The target is a minor tail protein from Gaiavirus, possibly just one domain of it: MRTRTLEVIAPITPDMEVDVLRWLNRESFEIMAEDRGLMVIDYIETELDPKTISRESRELMPDARWVEFKVVCKYQPEIEELLNQHLGRQDD

The starting binder is a 118-residue nanobody: EVQLVESGGGLVQPGGSLRLSCAASGYTFSIDLMGWYRQAPGKGREFVAAISRGGRTLYADSVKGRFTISRDNSKNTVYLQMNSLRAEDTAVYYCAAGGFSRIATPYWGQGTQVTVSS

Predicted starting complex, target first:
């Protein structure tokens, strides 16, 4: 089994917090990962410092909190090239 | 870009049925999950149901047993069959779609009104 980390960054505004959390949560990521042959083994949410977000993005969504979702997955080596095609290559 | 167009809303009596459709177009290869949310007047947007690329489904407790989500992969279309409708199901129903991406916000449709009138 190989390990792959999927990283997703999303803006969360006060008026959309419930809807975004329902879409961007561990259960939803588990379902999406399973369809691509990935088994979720860890799930980490981290609130990012606004200074790490581009000025353009911050100006478009000034009230947003920025959250990084790290979804750590196991998968069979045989599907590596398919995953690279669909999700991009991992850094080596 | 992905565009979502909902249809099938309308006026129905309590106990009645409606079938909603949501057609996706554009770069649909990036979609891993499609679903439905609803918003009643003066309330927040509420999760209703979702379906994955592989056909796995999720339902809000308030609609389990009454609503069925399904998809037609050949048409990039998701359906919501709503049975045993109640007044509290009255809302604008929005289609949503999303997947893995580095910066993720779901794509949203413009909504279709469902009114259950007693």
């Amino acid at each position: 089994m190989r390990t792959r980390t999927l990283e997703v960054i999303a803006p969360i505004t006060p008026d959309m917090e419930v809807d975004v959390l329902r879409w961007l949560n561990r259960e939803s990521f588990e379902i999406m990962a399973e369809d691509r042959g990935l088994m979720v083994i860890d799930y980490i949410e981290t609130e990012l410092d606004p200074k790490t977000i581009s000025r353009e993005s911050r100006e478009l969504m000034p009230d947003a909190r920025w959250v990084e979702f790290k979804v750590v997955c196991k998968y069979q080596p045989e599907i590596e090239e398919l995953l690279n095609q669909h999700l991009g290559r991992q850094d080596d | 870009e992905v565009q979502l167009v909902e249809s099938g809303g309308g006026l129905v009596q309590p106990g009645g049925s409606l079938r909603l459709s949501c057609a996706a177009s554009g770069y649909t290869f990036s979609i891993d999950l499609m679903g439905w949310y609803r918003q009643a007047p003066g309330k927040g947007r509420e999760f209703v149901a979702a379906i994955s690329r592989g056909g796995r489904t999720l339902y809000a407790d308030s609609v389990k047993g009454r609503f069925t989500i399904s998809r037609d992969n050949s048409k990039n279309t998701v359906y919501l069959q709503m049975n045993s409708l109640r007044a509290e199901d009255t809302a604008v129903y929005y289609c949503a779609a999303g997947g893995f991406s580095r910066i993720a916000t779901p794509y949203w449709g413009q909504g279709t009104q469902v009114t259950v009138s007693s």

The site is largely helical, with hydrophobic target residues such as Trp23, Ile31 and Met32, the charged run Glu34, Asp35 and Arg36, and a nearby strand from Leu6 to Pro11. Numbering runs sequentially along each chain rather than by an antibody scheme. All structures and binding outcomes here are computed, not measured. Each candidate is compared with the working design, the best so far.

## Candidate 1

Do Phe29→Ser in CDR1 and Ser101→Arg in CDR3 affect binding at all? Not really; the prediction is neutral. The binder's Phe29 rests on target His86, while its Ser101 has no steady partner. The new pose is uncertain, so contacts cannot explain the tie. The working design stays.

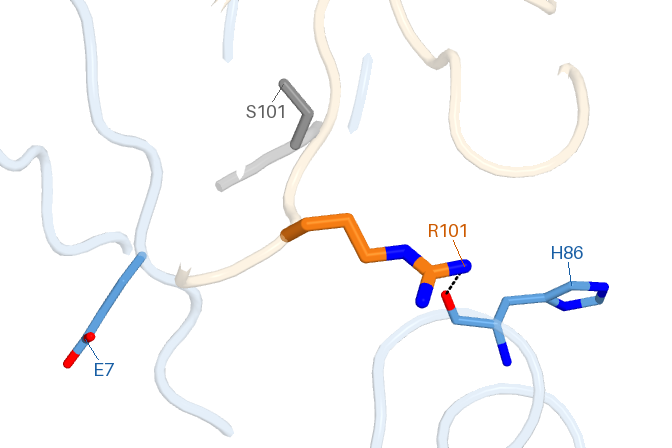
Ser101→Arg near target Glu7 and His86, with the old side chain gray, the new one orange and target residues blue. Throughout, dashed lines are the polar contacts of just the one model drawn; the description keeps to bonds found in a majority of the models.

## Candidate 2

Do Gly54→Tyr in CDR2 and Pro106→Asn in CDR3 improve binding? No, predicted binding worsens, and both are dropped. The glycine's backbone hydrogen-bonds to target Asp35, and the proline grazes target Trp23. No reliable pose emerges to show which substitution costs more.

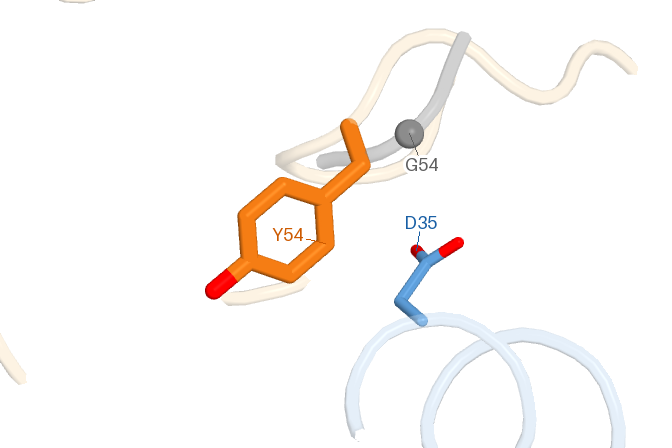
Gly54→Tyr beside target Asp35.

## Candidate 3

Does a candidate with Asp32→Leu and Leu33→Thr in CDR1, plus Gly98→Ala in CDR3, retain, exceed or fall short of the working design's binding? It is predicted to fall short and is discarded. The aspartate forms a salt bridge with target Arg36, the leucine packs against target Trp23 and Met32, and the glycine brushes Trp23. The new pose is unresolved, but losing charge and hydrophobic bulk could both hurt.

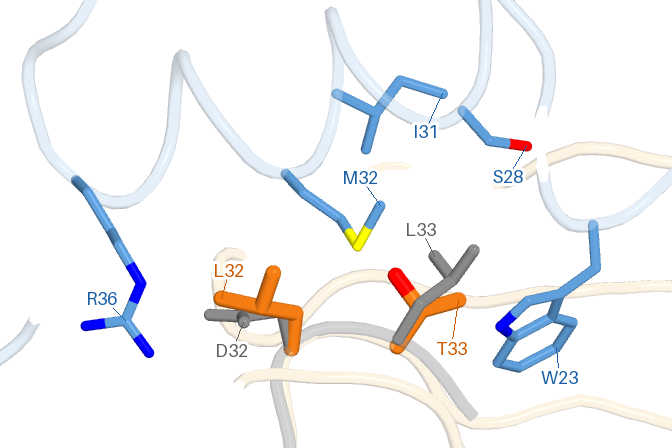
Asp32→Leu and Leu33→Thr, overlaid on the earlier pose, with target Trp23, Met32 and Arg36.

## Candidate 4

Do Phe29→Ile and Gly54→Ala compromise binding? No, predicted binding is intact, though no better, so neither is kept. Isoleucine remains hydrophobic opposite target His86, and alanine could preserve the backbone bond to target Asp35, but the pose is too uncertain to confirm either contact.

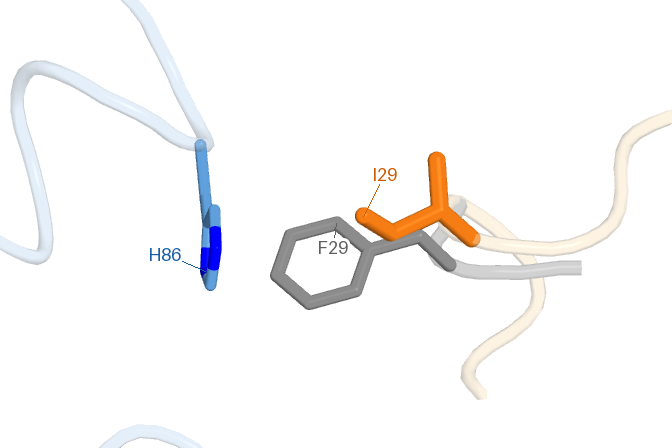
Phe29→Ile beside target His86.

## Candidate 5

Do Arg53→Ala and Gly54→Pro in CDR2, with Ala97→Val in CDR3, change binding? Yes, they weaken it in the prediction and are set aside. Both original CDR2 residues hydrogen-bond to target Asp35 through their backbones, while the alanine skims target Trp23. Proline lacks a backbone NH to donate, a possible cause that the unsettled pose cannot verify.

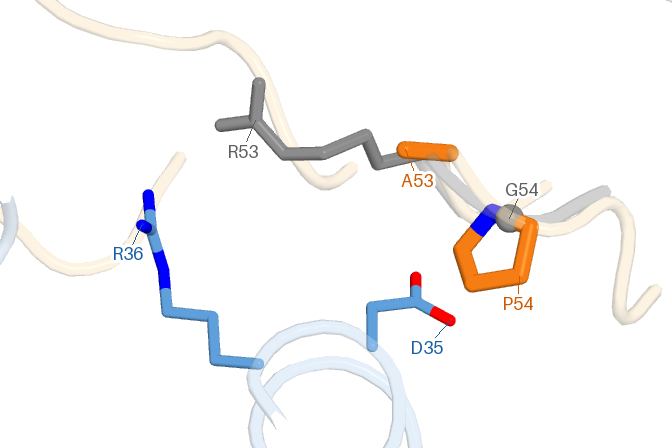
Arg53→Ala and Gly54→Pro, overlaid on the earlier pose, with target Asp35 and Arg36.

## Candidate 6

Do Phe29→Trp and Ser101→His improve binding? No, the computed effect is roughly neutral, and the working design stands. The tryptophan keeps the packing on target His86 and adds a backbone hydrogen bond to target Arg36, while the histidine just reaches target Leu87. Binder Ile103 and Ala104 gain packing, but binder Leu58 leaves target Glu27, so the changes may cancel.

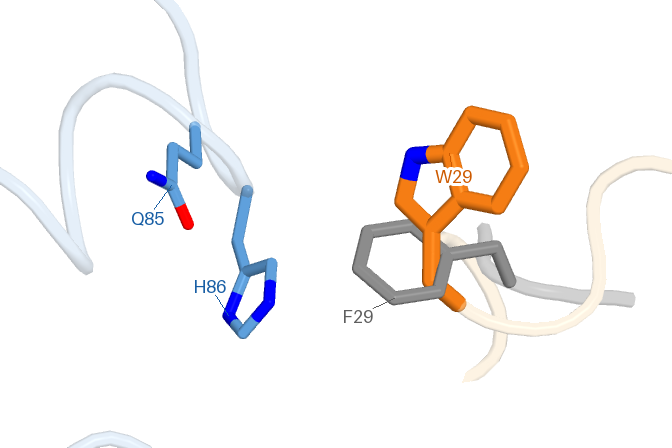
Phe29→Trp with target Gln85 and His86.

## Candidate 7

How does binding compare after Asp32→Tyr and Gly35→Leu in CDR1? It is expected to fall short, so neither stays. Tyrosine cannot form the salt bridge to target Arg36, and leucine may crowd target Trp23 where glycine only grazes it. Without a dependable pose, both explanations are tentative.

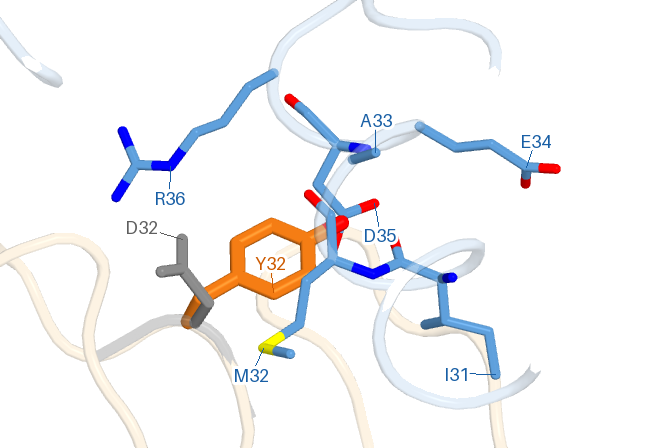
Asp32→Tyr, overlaid on the earlier pose, with target Ile31 through Arg36.

## Candidate 8

Do Ala96→Ser and Ser101→Ile in CDR3 compromise binding? Yes, predicted binding suffers, and both are dropped. The alanine's methyl group lies against target Trp23, which may suit a hydroxyl less well. The candidate cannot be placed confidently, leaving the isoleucine's role unknown.

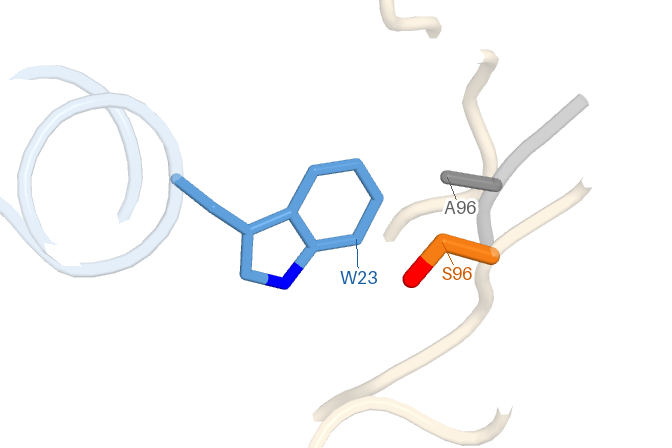
Ala96→Ser beside target Trp23.

## Candidate 9

Do Gly54→Leu and CDR3's Phe100→Met do anything to binding? Yes, they are predicted to strengthen it, and this becomes the working design. The leucine keeps the backbone bond to target Asp35 and adds side-chain packing there. The flexible methionine retains target Phe29, Met32, Ala33 and Leu87, trading Leu6 for Arg36 and Leu38. Binder Leu33 and Ser52 also gain target Ile31. Broader packing probably helps, but neither substitution is isolated.

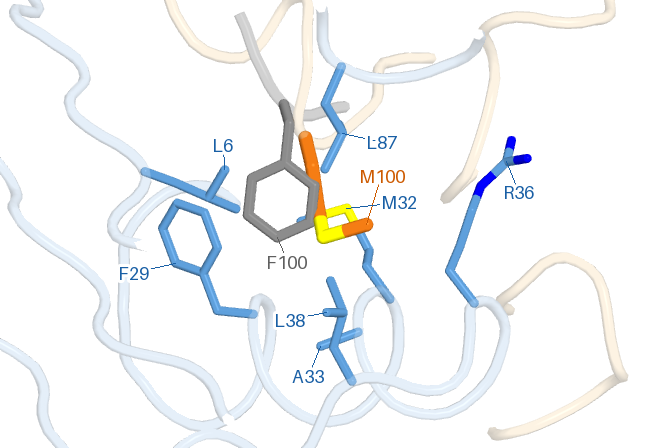
Phe100→Met among target Leu6, Phe29, Met32, Ala33, Arg36, Leu38 and Leu87.

## Candidate 10

Do Ala96→Phe, Ser101→Ile and Ile103→Trp, all in CDR3, improve binding? No, modelled binding is worse, and none is kept. The alanine already meets target Trp23, the serine brushes target His86 and Leu87, and binder Ile103 nestles against target Val8, Leu24 and Phe29. Three larger side chains may overfill these spaces, though the pose is unclear.

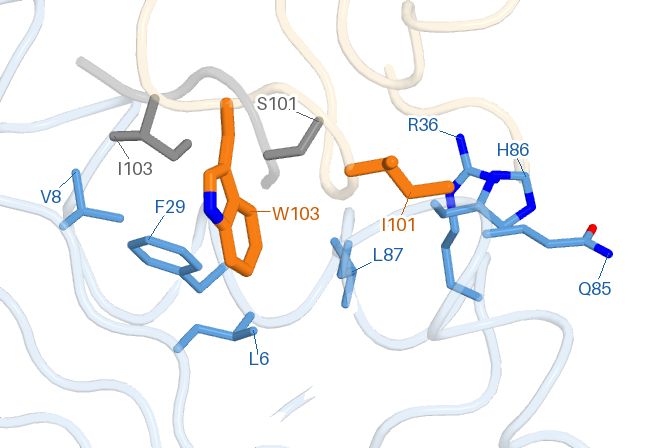
Ile103→Trp and Ser101→Ile, overlaid on the earlier pose, with target Val8, Phe29, His86 and Leu87.

## Candidate 11

Does Leu33→Gly retain, exceed or fall short of the working design's binding? It falls far short in the prediction and is discarded. The leucine packs against target Trp23, Ile31 and Met32, and glycine has no side chain to fill that space. No trustworthy pose results, but this lone substitution suggests the hydrophobic contact matters greatly.

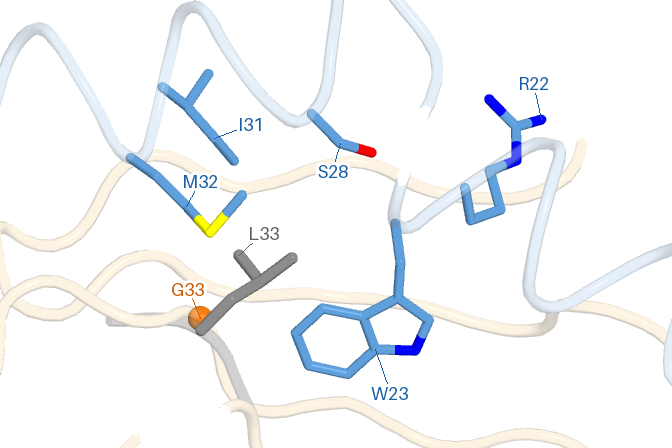
Leu33→Gly, overlaid on the earlier pose, with target Trp23, Ile31 and Met32.

## Candidate 12

Do Gly98→Ser, Met100→Phe and Arg102→Pro in CDR3 compromise binding? They don't; predicted binding is far stronger, and all three enter the working design. The pose shifts. The serine hydrogen-bonds to target Trp23, which glycine only grazes. The restored phenylalanine regains target Leu6 and keeps Phe29, Met32 and Ala33, giving up Arg36, Leu38 and Leu87.

Whereas the arginine has no steady contact, the proline forms a backbone-to-backbone hydrogen bond with target Ile9, as does binder Ala104. Binder Tyr37 also bonds to target Asp19's backbone, while binder Ile103 loses its earlier packing. Proline may stiffen the loop for pairing with the strand, but the credit belongs to the set.

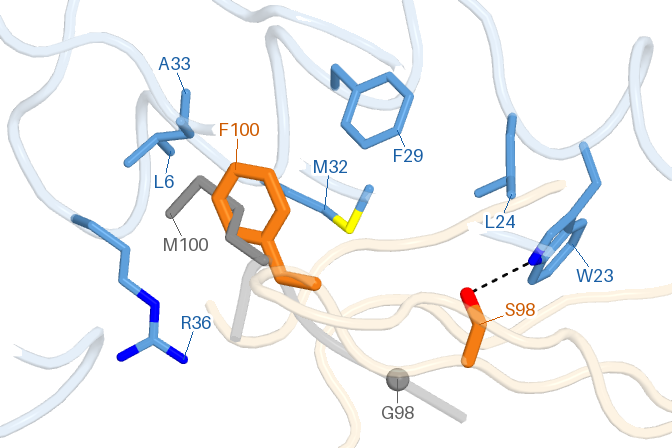
Met100→Phe and Gly98→Ser with target Leu6, Trp23, Phe29, Met32 and Ala33.

## Candidate 13

Do Asp32→Asn, CDR2's Ala50→Ile and Phe100→Val affect binding? Yes, they sharply weaken predicted binding and are dropped. Asparagine lacks the charge that pairs with target Arg36, isoleucine may crowd the alanine's spot on target Trp23, and valine probably underfills the phenylalanine's hydrophobic patch. The pose is too doubtful to separate these possibilities.

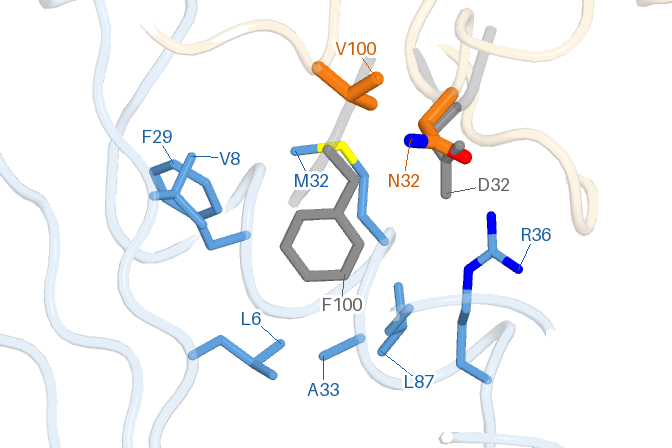
Phe100→Val and Asp32→Asn, overlaid on the earlier pose, with target Leu6, Phe29, Met32 and Arg36.

## Candidate 14

Do Leu54→Gly, Pro102→Gly and Pro106→Ser improve binding? No, computed binding is far worse, and the working design stays. Binder position 54 keeps its backbone bond to target Asp35 but loses its packing. Position 102 loses its bond to target Ile9, and position 106 leaves target Val20 and Trp23. Binder Tyr37 also loses its bonds to the target backbone. Together these losses likely explain the drop.

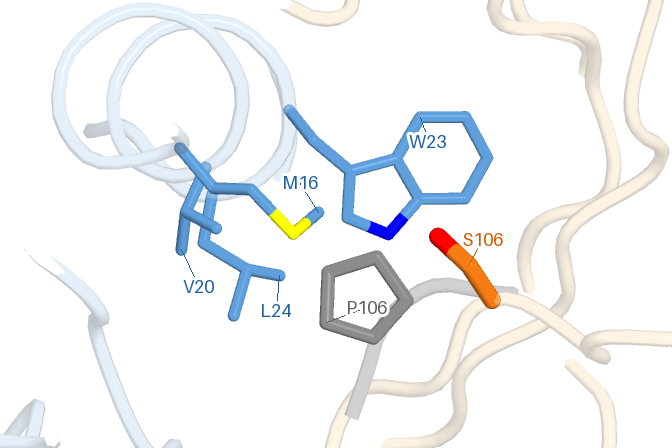
Pro106→Ser with target Met16, Val20, Trp23 and Leu24.

## Candidate 15

Where does Ser101→Val leave binding relative to the working design? It is predicted to exceed it, and the valine is kept. Serine only skims target Val8 and Leu87, whereas valine packs against target Leu6 and Leu87, and binder Ser98 gains packing on target Trp23. A small nonpolar group appears to suit those leucines. Isoleucine's earlier setbacks here involve other substitutions and precede the pose shift, so they need not conflict.

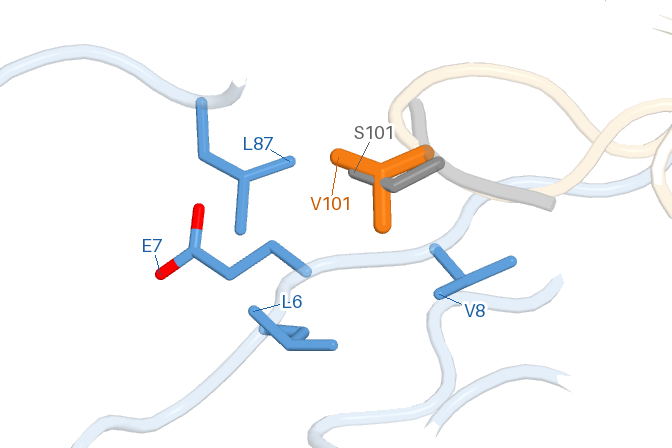
Ser101→Val among target Leu6, Glu7, Val8 and Leu87.

## Candidate 16

Do Ile103→Phe and Pro106→Val compromise binding? No, predicted binding strengthens, and both are kept. The phenylalanine packs on target Ile9, which the isoleucine merely brushes. The valine keeps the proline's contacts with target Val20 and Trp23 and adds Leu24, while binder Phe47 gains target Arg22. Fuller hydrophobic coverage is the likely reason, though each substitution's share is unknown.

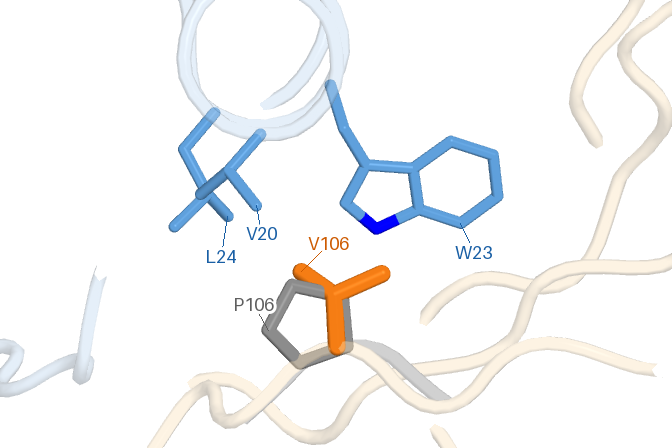
Pro106→Val with target Val20, Trp23 and Leu24.

This is the best design overall, with a confidently modelled interface and far better predicted binding than the start: EVQLVESGGGLVQPGGSLRLSCAASGYTFSIDLMGWYRQAPGKGREFVAAISRLGRTLYADSVKGRFTISRDNSKNTVYLQMNSLRAEDTAVYYCAASGFVPFATVYWGQGTQVTVSS

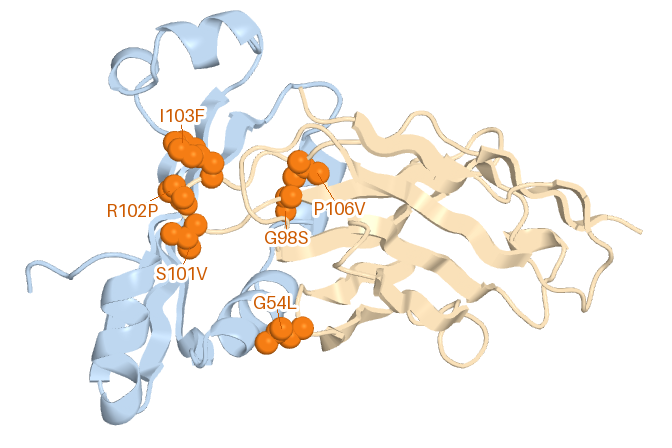
The final complex, with the target pale blue, the binder pale orange and side chains that differ from the start as orange spheres.

The predictions favor a binder that surrounds target Trp23, using leucine at 33, alanines at 50 and 96, framework Tyr37, a hydrogen-bonding serine at 98 and valine at 106. They favor large nonpolar residues at binder positions 100 and 103, valine at 101 against the target's leucines, and Pro102 and Ala104 pairing with target Ile9's backbone. At the charged edge, binder Asp32 meets target Arg36, while CDR2 offers Leu54 and backbone bonds to target Asp35, and Arg56 to target Glu34 and Asp35. Binder position 29 appears tolerant.

The clearest thing to avoid is stripping the side chain from binder position 33. Removing the charge at 32, replacing the alanines, shrinking 100 to valine, or putting glycine at 102 or a polar residue at 106 also accompanies weaker predicted binding, though only in combination with other substitutions.